# Mutations at the interface of a minibinder with RNA polymerase subunit omega

The binder covered a largely helical surface of the DNA-directed RNA polymerase subunit omega from Aerococcus, together with an adjoining strand and nearby loops. The starting design was a 91-residue minibinder that met this surface with three helices, a short strand and connecting loops. All structures and changes in binding described here were computed, and none was measured.

Target sequence: MIIYPSIDRLLEKVNSKYSLCSVSAKRAHDLQVNRNPMLNEYRSPKYVGQALEEITSNDLVIDPESLR

Starting binder sequence: SPGAIRRARERIVDRMMSRLLEDLLKVAGYAPNKMPESEAIPLLLRKVKRLHRIMKRLLGGKVPKDIQYLPATKRALRRYAASAARRRANQ

Computed backbone of the complex, before any changes:
Amino acid sequence: MIIYPSIDRLLEKVNSKYSLCSVSAKRAHDLQVNRNPMLNEYRSPKYVGQALEEITSNDLVIDPESLR
Amino acid sequence: SPGAIRRARERIVDRMMSRLLEDLLKVAGYAPNKMPESEAIPLLLRKVKRLHRIMKRLLGGKVPKDIQYLPATKRALRRYAASAARRRANQ
Repeated sequence: MIIYPSIDRLLEKVNSKYSLCSVSAKRAHDLQVNRNPMLNEYRSPKYVGQALEEITSNDLVIDPESLR
Repeated sequence: SPGAIRRARERIVDRMMSRLLEDLLKVAGYAPNKMPESEAIPLLLRKVKRLHRIMKRLLGGKVPKDIQYLPATKRALRRYAASAARRRANQ
């Protein structure tokens, strides 16, 4: 079942629902268009899920000014 | 009262944010979703932009800014993109 990463862990990394949605959608688009994964393998077959995995792995790091 | 209006606007925005998160999680595979990802991702981007405009209208100047990556992350993404392009050109 595709329930990883947990929502609670995601909100620890990105403490705004809006910011989490914005970064995840933008990164999913980048993955789809640019084919530039940051991880060697993903649990999720979906680009949005893969973006979430990159957030929890600390590979996809957001400018703290954007999280205010 | 002005405080009551502000709180009502915050509740509207919060409900919209929660629905957007639900949509995002469905596209990510946390729940059933019929829409192909090629259609779903552009739709999510449009919904994010729409919500941002509504937040500015209803809540004013202290709204989240557009998301920016740290400079190191931006540099890494450019390197990954260049690598991918070289692999395609070598085929």

Each trial introduced a mutation into the template, meaning the best design up to that point, and was compared with it. All mutations were in the binder.

## The binder's strand and the loop before it

The first trial, Y69F, removed the hydroxyl from a strand tyrosine that rested against target V23 and L60. Binding-wise, the variant was predicted to be about unchanged, and the starting design remained the template. Phenylalanine kept both contacts, suggesting that the ring was sufficient for this hydrophobic patch.

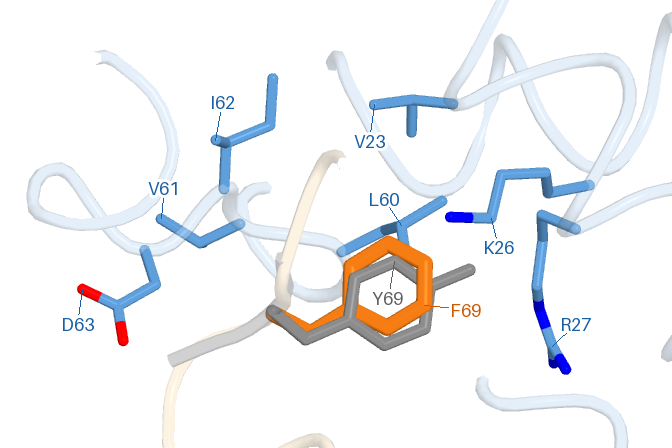
Y69F, with the old side chain in gray, the new one in orange and target residues, including V23, L60 and I62, in blue. These views use one predicted model apiece and draw its polar contacts as dashes; the discussion ignores those that don't recur across predictions.

P64L replaced a loop proline that lay against target Y18. Given this mutation, the model expected essentially unaltered binding. Leucine retained that contact and reached target L67, but the backbone of binder I67 lost its hydrogen bond to target K26, possibly offsetting the gain.

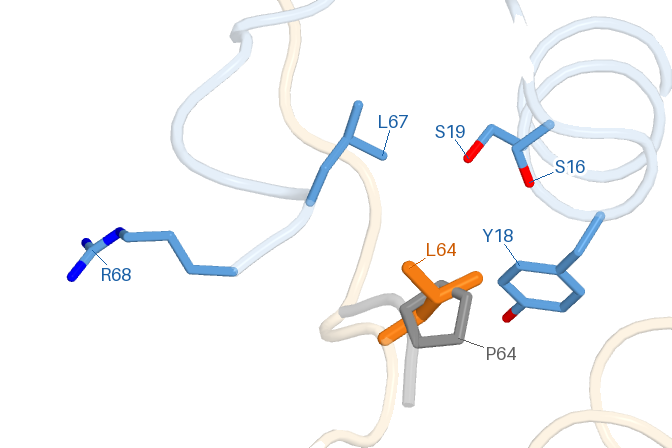
P64L beside target Y18, S19 and L67.

I67V shortened a loop residue that touched target S19, V23 and I62 and made the backbone hydrogen bond to target K26. Predicted binding stayed about where it was. Valine preserved these interactions and added target S22, while binder Y30 reached target I7 and binder Y69 hydrogen-bonded to target D30. The additions brought no evident benefit.

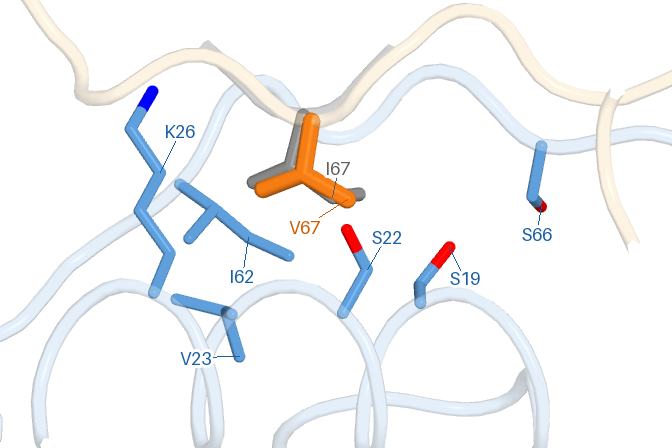
I67V among target S19, S22, V23 and I62.

## The binder's helices

In the second helix, L45V trimmed a leucine that contacted target A25 and H29. In terms of binding, the variant was modelled as roughly equal to the template. Valine touched only target A25, so the contact with the histidine appeared dispensable.

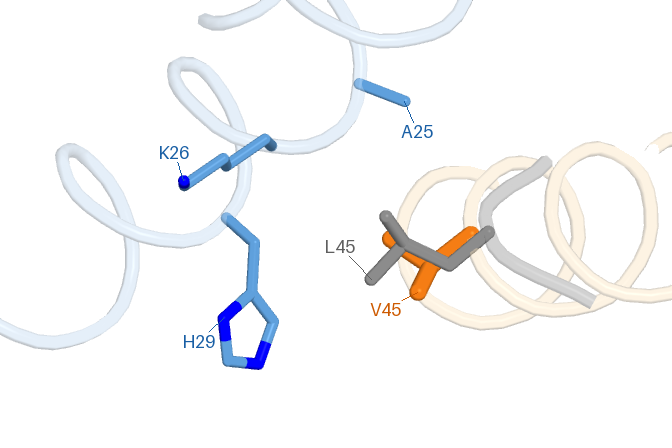
L45V opposite target A25, K26 and H29.

In the first helix, L24M exchanged a leucine seated against target C21, S24 and V48. The model anticipated little difference in binding. Methionine gave up target S24 and reached target L20 and L52; elsewhere, binder L44 gained target A25 and binder M17 lost target K17. One flexible hydrophobic side chain seemed to substitute adequately for another.

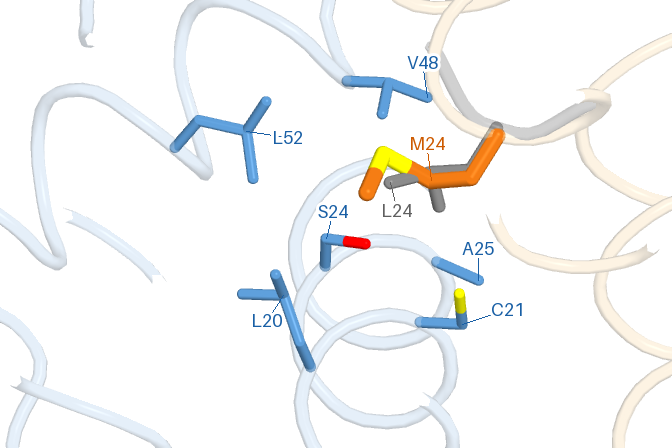
L24M with target L20, C21, S24, V48 and L52.

R88D reversed the charge of a third-helix residue that only grazed target N34 and R35. Computed binding held about steady. Aspartate made no persistent contact with the target, consistent with a peripheral position where charge mattered little.

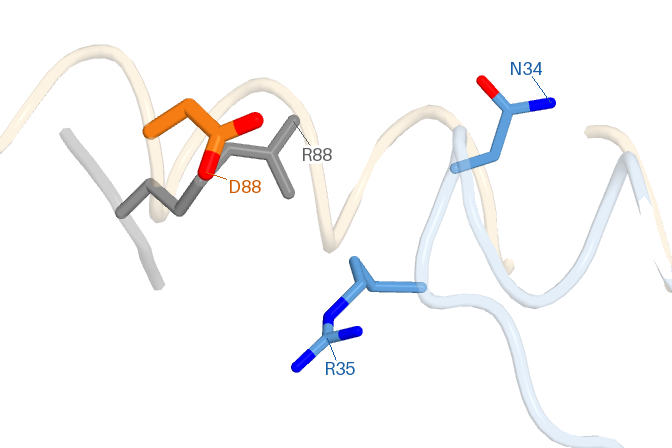
R88D near target N34 and R35.

M17Q placed a polar amide in the first helix, where methionine had lain against target K17 and Y18. Binding was predicted to be improved, and the variant became the template. Glutamine kept both contacts and formed a hydrogen bond to the backbone of target Y18, while binder Y69 gained contact with target I62. Similar in length to methionine, glutamine probably preserved the packing while supplying a partner for a backbone polar group.

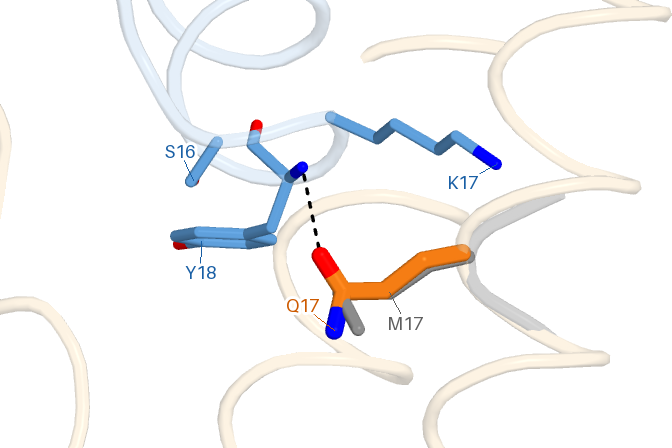
M17Q alongside target S16, K17 and Y18.

## The strand and the second helix

Y69F was tried again on the M17Q template, in which the tyrosine touched target L60 and I62. Given this mutation, the model expected much the same binding. Phenylalanine contacted target V23 and L60, again implying that the hydroxyl contributed little in this setting.

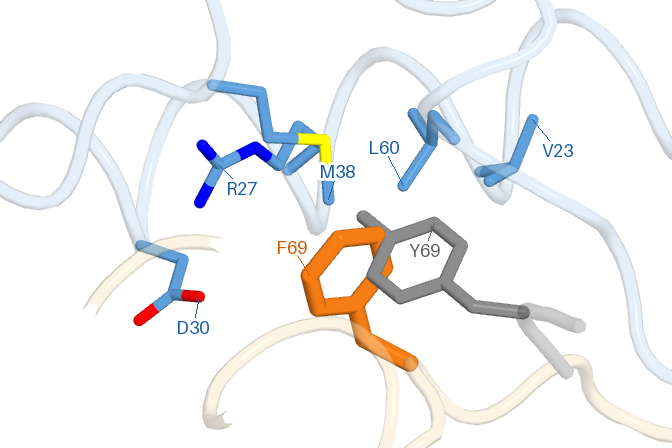
Y69F near target V23, D30 and L60, with the old binder superimposed on the new pose.

L45Y introduced a hydroxyl-bearing ring in place of the leucine against target A25 and H29. Predicted binding got worse, and the mutation was dropped. Tyrosine touched only target A25, and binder Y69 lost target I62, although binder L44 gained target A25 and binder Y30 bonded to the backbone of target Y4. Valine had lost the histidine contact without penalty, so a poor fit of the ring or its hydroxyl was the likelier cause.

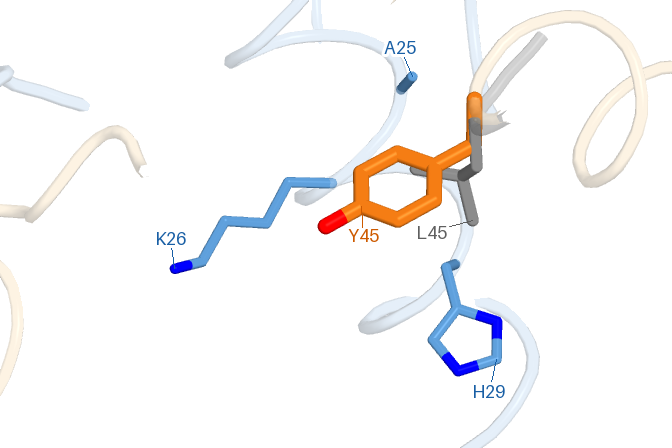
L45Y facing target A25, K26 and H29.

I41H put a polar ring where isoleucine had nestled among target A28, H29 and Y47. Binding-wise, the variant was computed to be impaired. Histidine hydrogen-bonded to target Q32 and the backbone of target A25 and H29, but no longer touched target Y47. Binder E37 also lost its bond to the backbone of target V48, and binder Y69 lost target I62. The new hydrogen bonds apparently did not repay the disturbed packing and the cost of taking polar groups out of water.

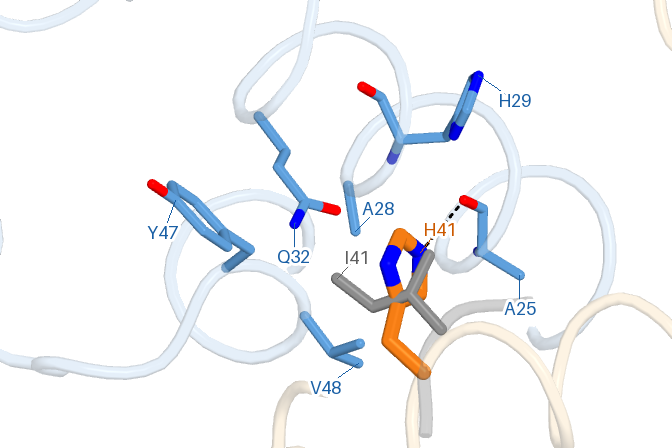
I41H among target A28, H29, Q32 and Y47.

## The loops and the third helix

P64A, also made on the M17Q template, removed the proline ring that touched target Y18. The model expected binding to be largely unaltered. Alanine made no lasting contact, binder V48 lost target Y18 and binder Y69 lost target I62, while binder K65 bonded to the backbone of target R68. Together with P64L, this suggested that proline was not required here.

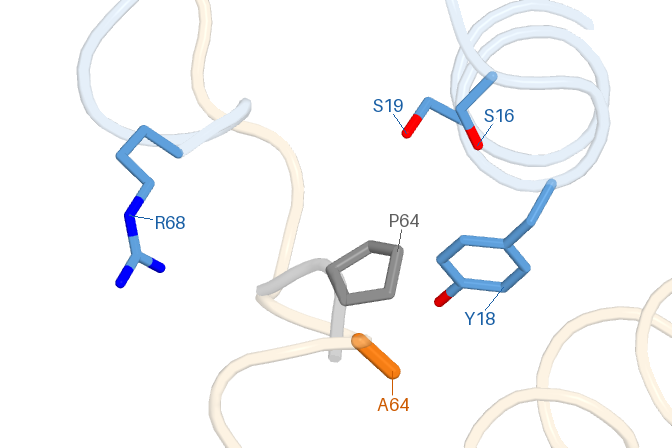
P64A near target S16, Y18 and R68.

V63Y enlarged a loop residue that only brushed target R68. Predicted binding remained near that of the template. Tyrosine found no stable partner, so its extra surface seemed to go unused. The backbone of binder P64 gained a hydrogen bond to target Y18, and binder Y69 lost target I62.

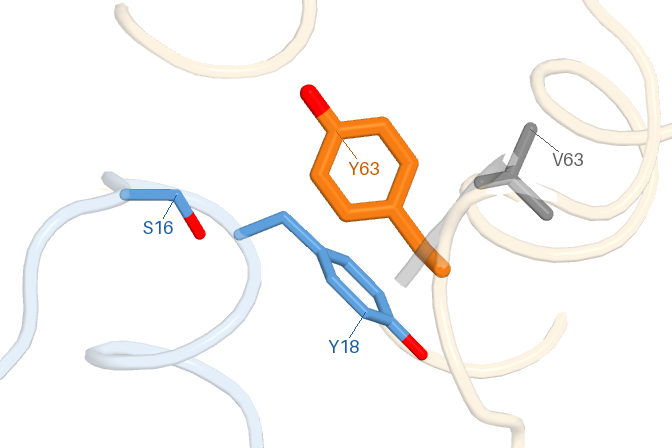
V63Y with target S16 and Y18.

N33H altered a loop residue that had no sustained contact with the target. The variant was predicted to bind about equally well. Histidine likewise stayed clear of the target, which probably explained the result, although binder I41 gained target V48 and binder Y69 lost target I62.

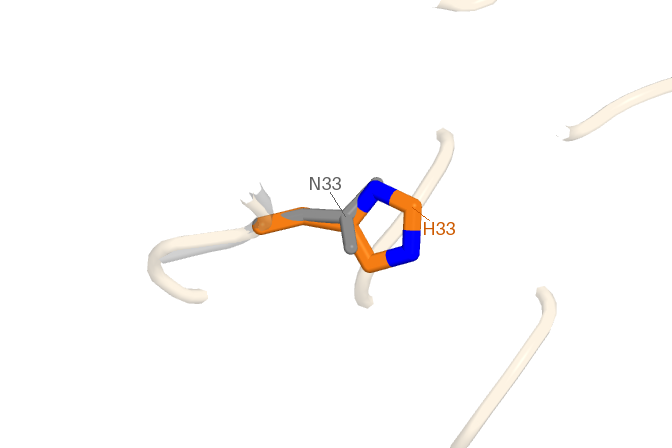
N33H, with no target residue close enough to be drawn.

K74P introduced proline at the start of the third helix, replacing a lysine with no regular target contact. Given this mutation, the model expected improved binding, and M17Q+K74P became the template. Proline did not engage the target either, but contacts shifted nearby. Binder D66 formed a salt bridge with target K26, and target Y18 gained packing from binder I67 and a hydrogen bond from the backbone of binder P64. Binder V48, Y69 and L70 lost packing against target Y18, I62 and V61, respectively. Proline restricts the backbone and is often well suited to a helix's first turn, so it may have helped position the preceding strand and loop.

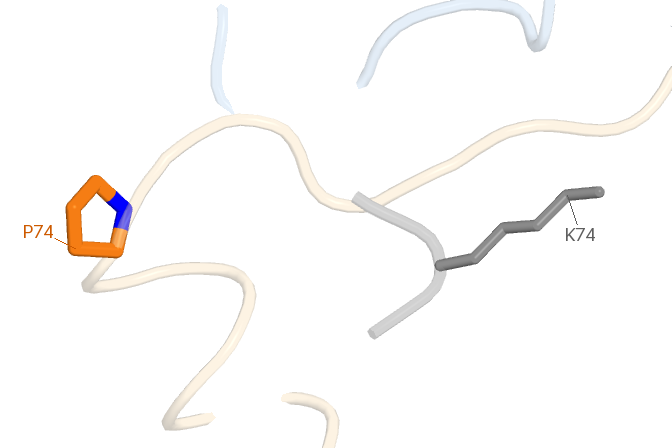
K74P, with the old binder superimposed on the new pose and no target residue near enough to be drawn.

## The target's helical face and its flank

L24F installed an aromatic ring where leucine, in the new template, contacted target C21, S24, V48 and L52. Modelled binding got worse. Phenylalanine kept the same partners, binder Y30 gained target I3 and I7, and binder R79 gained target P37, but the backbone of binder G29 lost its hydrogen bond to target Y4. Since methionine had been tolerated earlier, the rigid, bulkier ring may have displaced the end of the first helix.

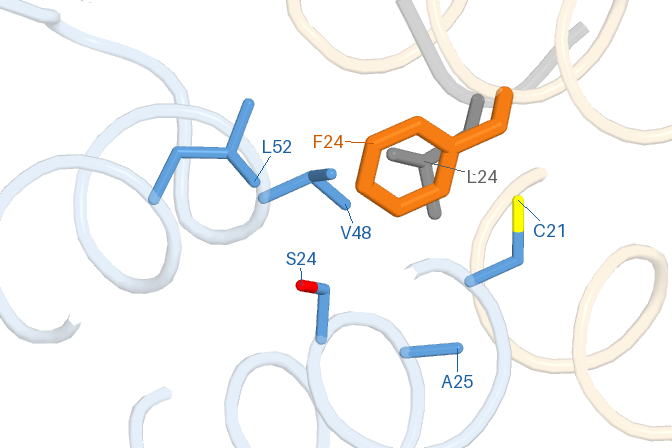
L24F against target C21, S24, V48 and L52.

Y69I replaced a tyrosine that by now spanned target V23, K26, R27, D30, M38 and L60 and hydrogen-bonded to that aspartate. The variant's predicted binding was impaired. Isoleucine retained only target V23 and L60. The salt bridge from binder D66, the backbone bond from binder G29 and the contact of binder P71 with target M38 also disappeared, though binder Y30 gained target I3. With phenylalanine tolerated on earlier templates, the loss of the ring's reach was a plausible cause.

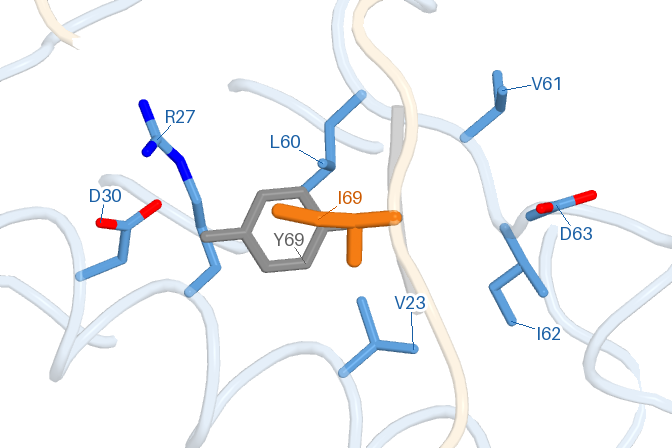
Y69I beside target V23, R27, D30 and L60.

R79N shortened a third-helix arginine that lay along target M38, L39 and N40 and hydrogen-bonded to the last of these. The model foresaw no appreciable change in binding. Asparagine lost target L39 but kept the other interactions and bonded to the backbone of target M38, apparently an even exchange.

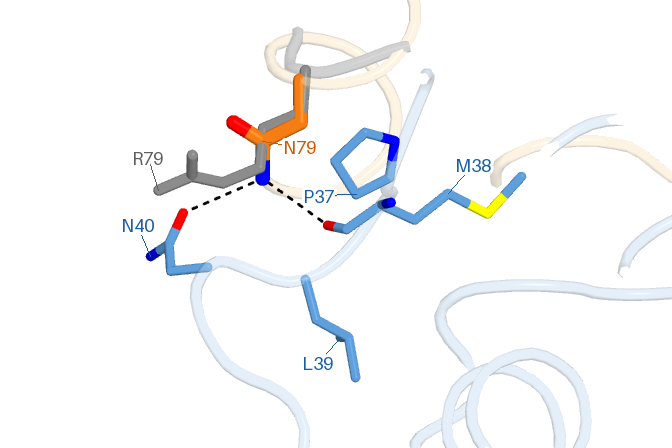
R79N along target P37, M38, L39 and N40.

L45F substituted a nonpolar ring for the leucine touching target A25 and H29. Predicted binding stayed about level, and the template was retained. Phenylalanine kept both partners and added target K26. Binder Y69 bonded to target R27 and binder R79 reached target P37, whereas binder L24 lost target L52 and binder R87 lost its bond to target N34. The contrast with L45Y pointed to the hydroxyl as the liability, although the templates differed.

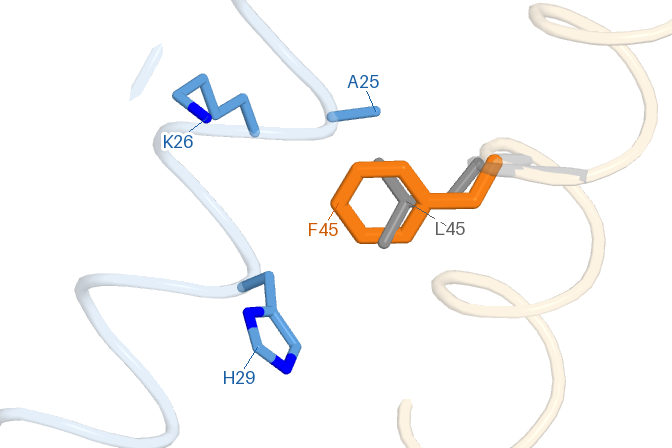
L45F next to target A25, K26 and H29.

## The interface as a whole

The best design was M17Q+K74P, which was predicted to bind far better than the starting design and had a confidently modelled interface.

Final binder sequence: SPGAIRRARERIVDRMQSRLLEDLLKVAGYAPNKMPESEAIPLLLRKVKRLHRIMKRLLGGKVPKDIQYLPATPRALRRYAASAARRRANQ

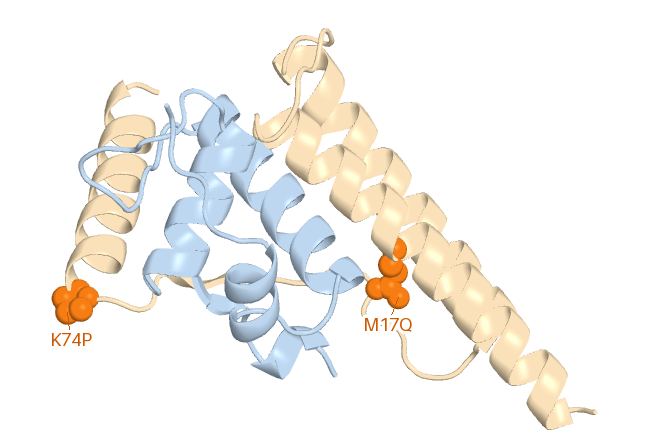
The final complex, with the target in pale blue, the binder in pale orange and the side chains of binder Q17 and P74 as orange spheres.

The predictions favored a hydrophobic center, with binder L21, L24, I41 and L45 covering the surface around target C21, A25, A28 and V48. Binder position 24 accepted leucine or methionine, position 41 preferred isoleucine to histidine, and position 45 accepted leucine, valine or phenylalanine. On the strand, position 69 did best with an aromatic ring over target V23 and L60. Binder Y30 and E37, and the backbone pairing of binder Q68, L70 and A72 with target D63, V61 and D59, supplied further hydrogen bonds, but these residues were never mutated.

The predicted gains came from glutamine at binder position 17, within reach of the backbone of target Y18, and from proline at position 74, which presumably acted through the binder's shape. The model disfavored phenylalanine at position 24, histidine at 41, tyrosine at 45 and isoleucine at 69. Overall, it favored a new hydrogen bond that left the packing intact over polar bonds gained at the expense of that packing.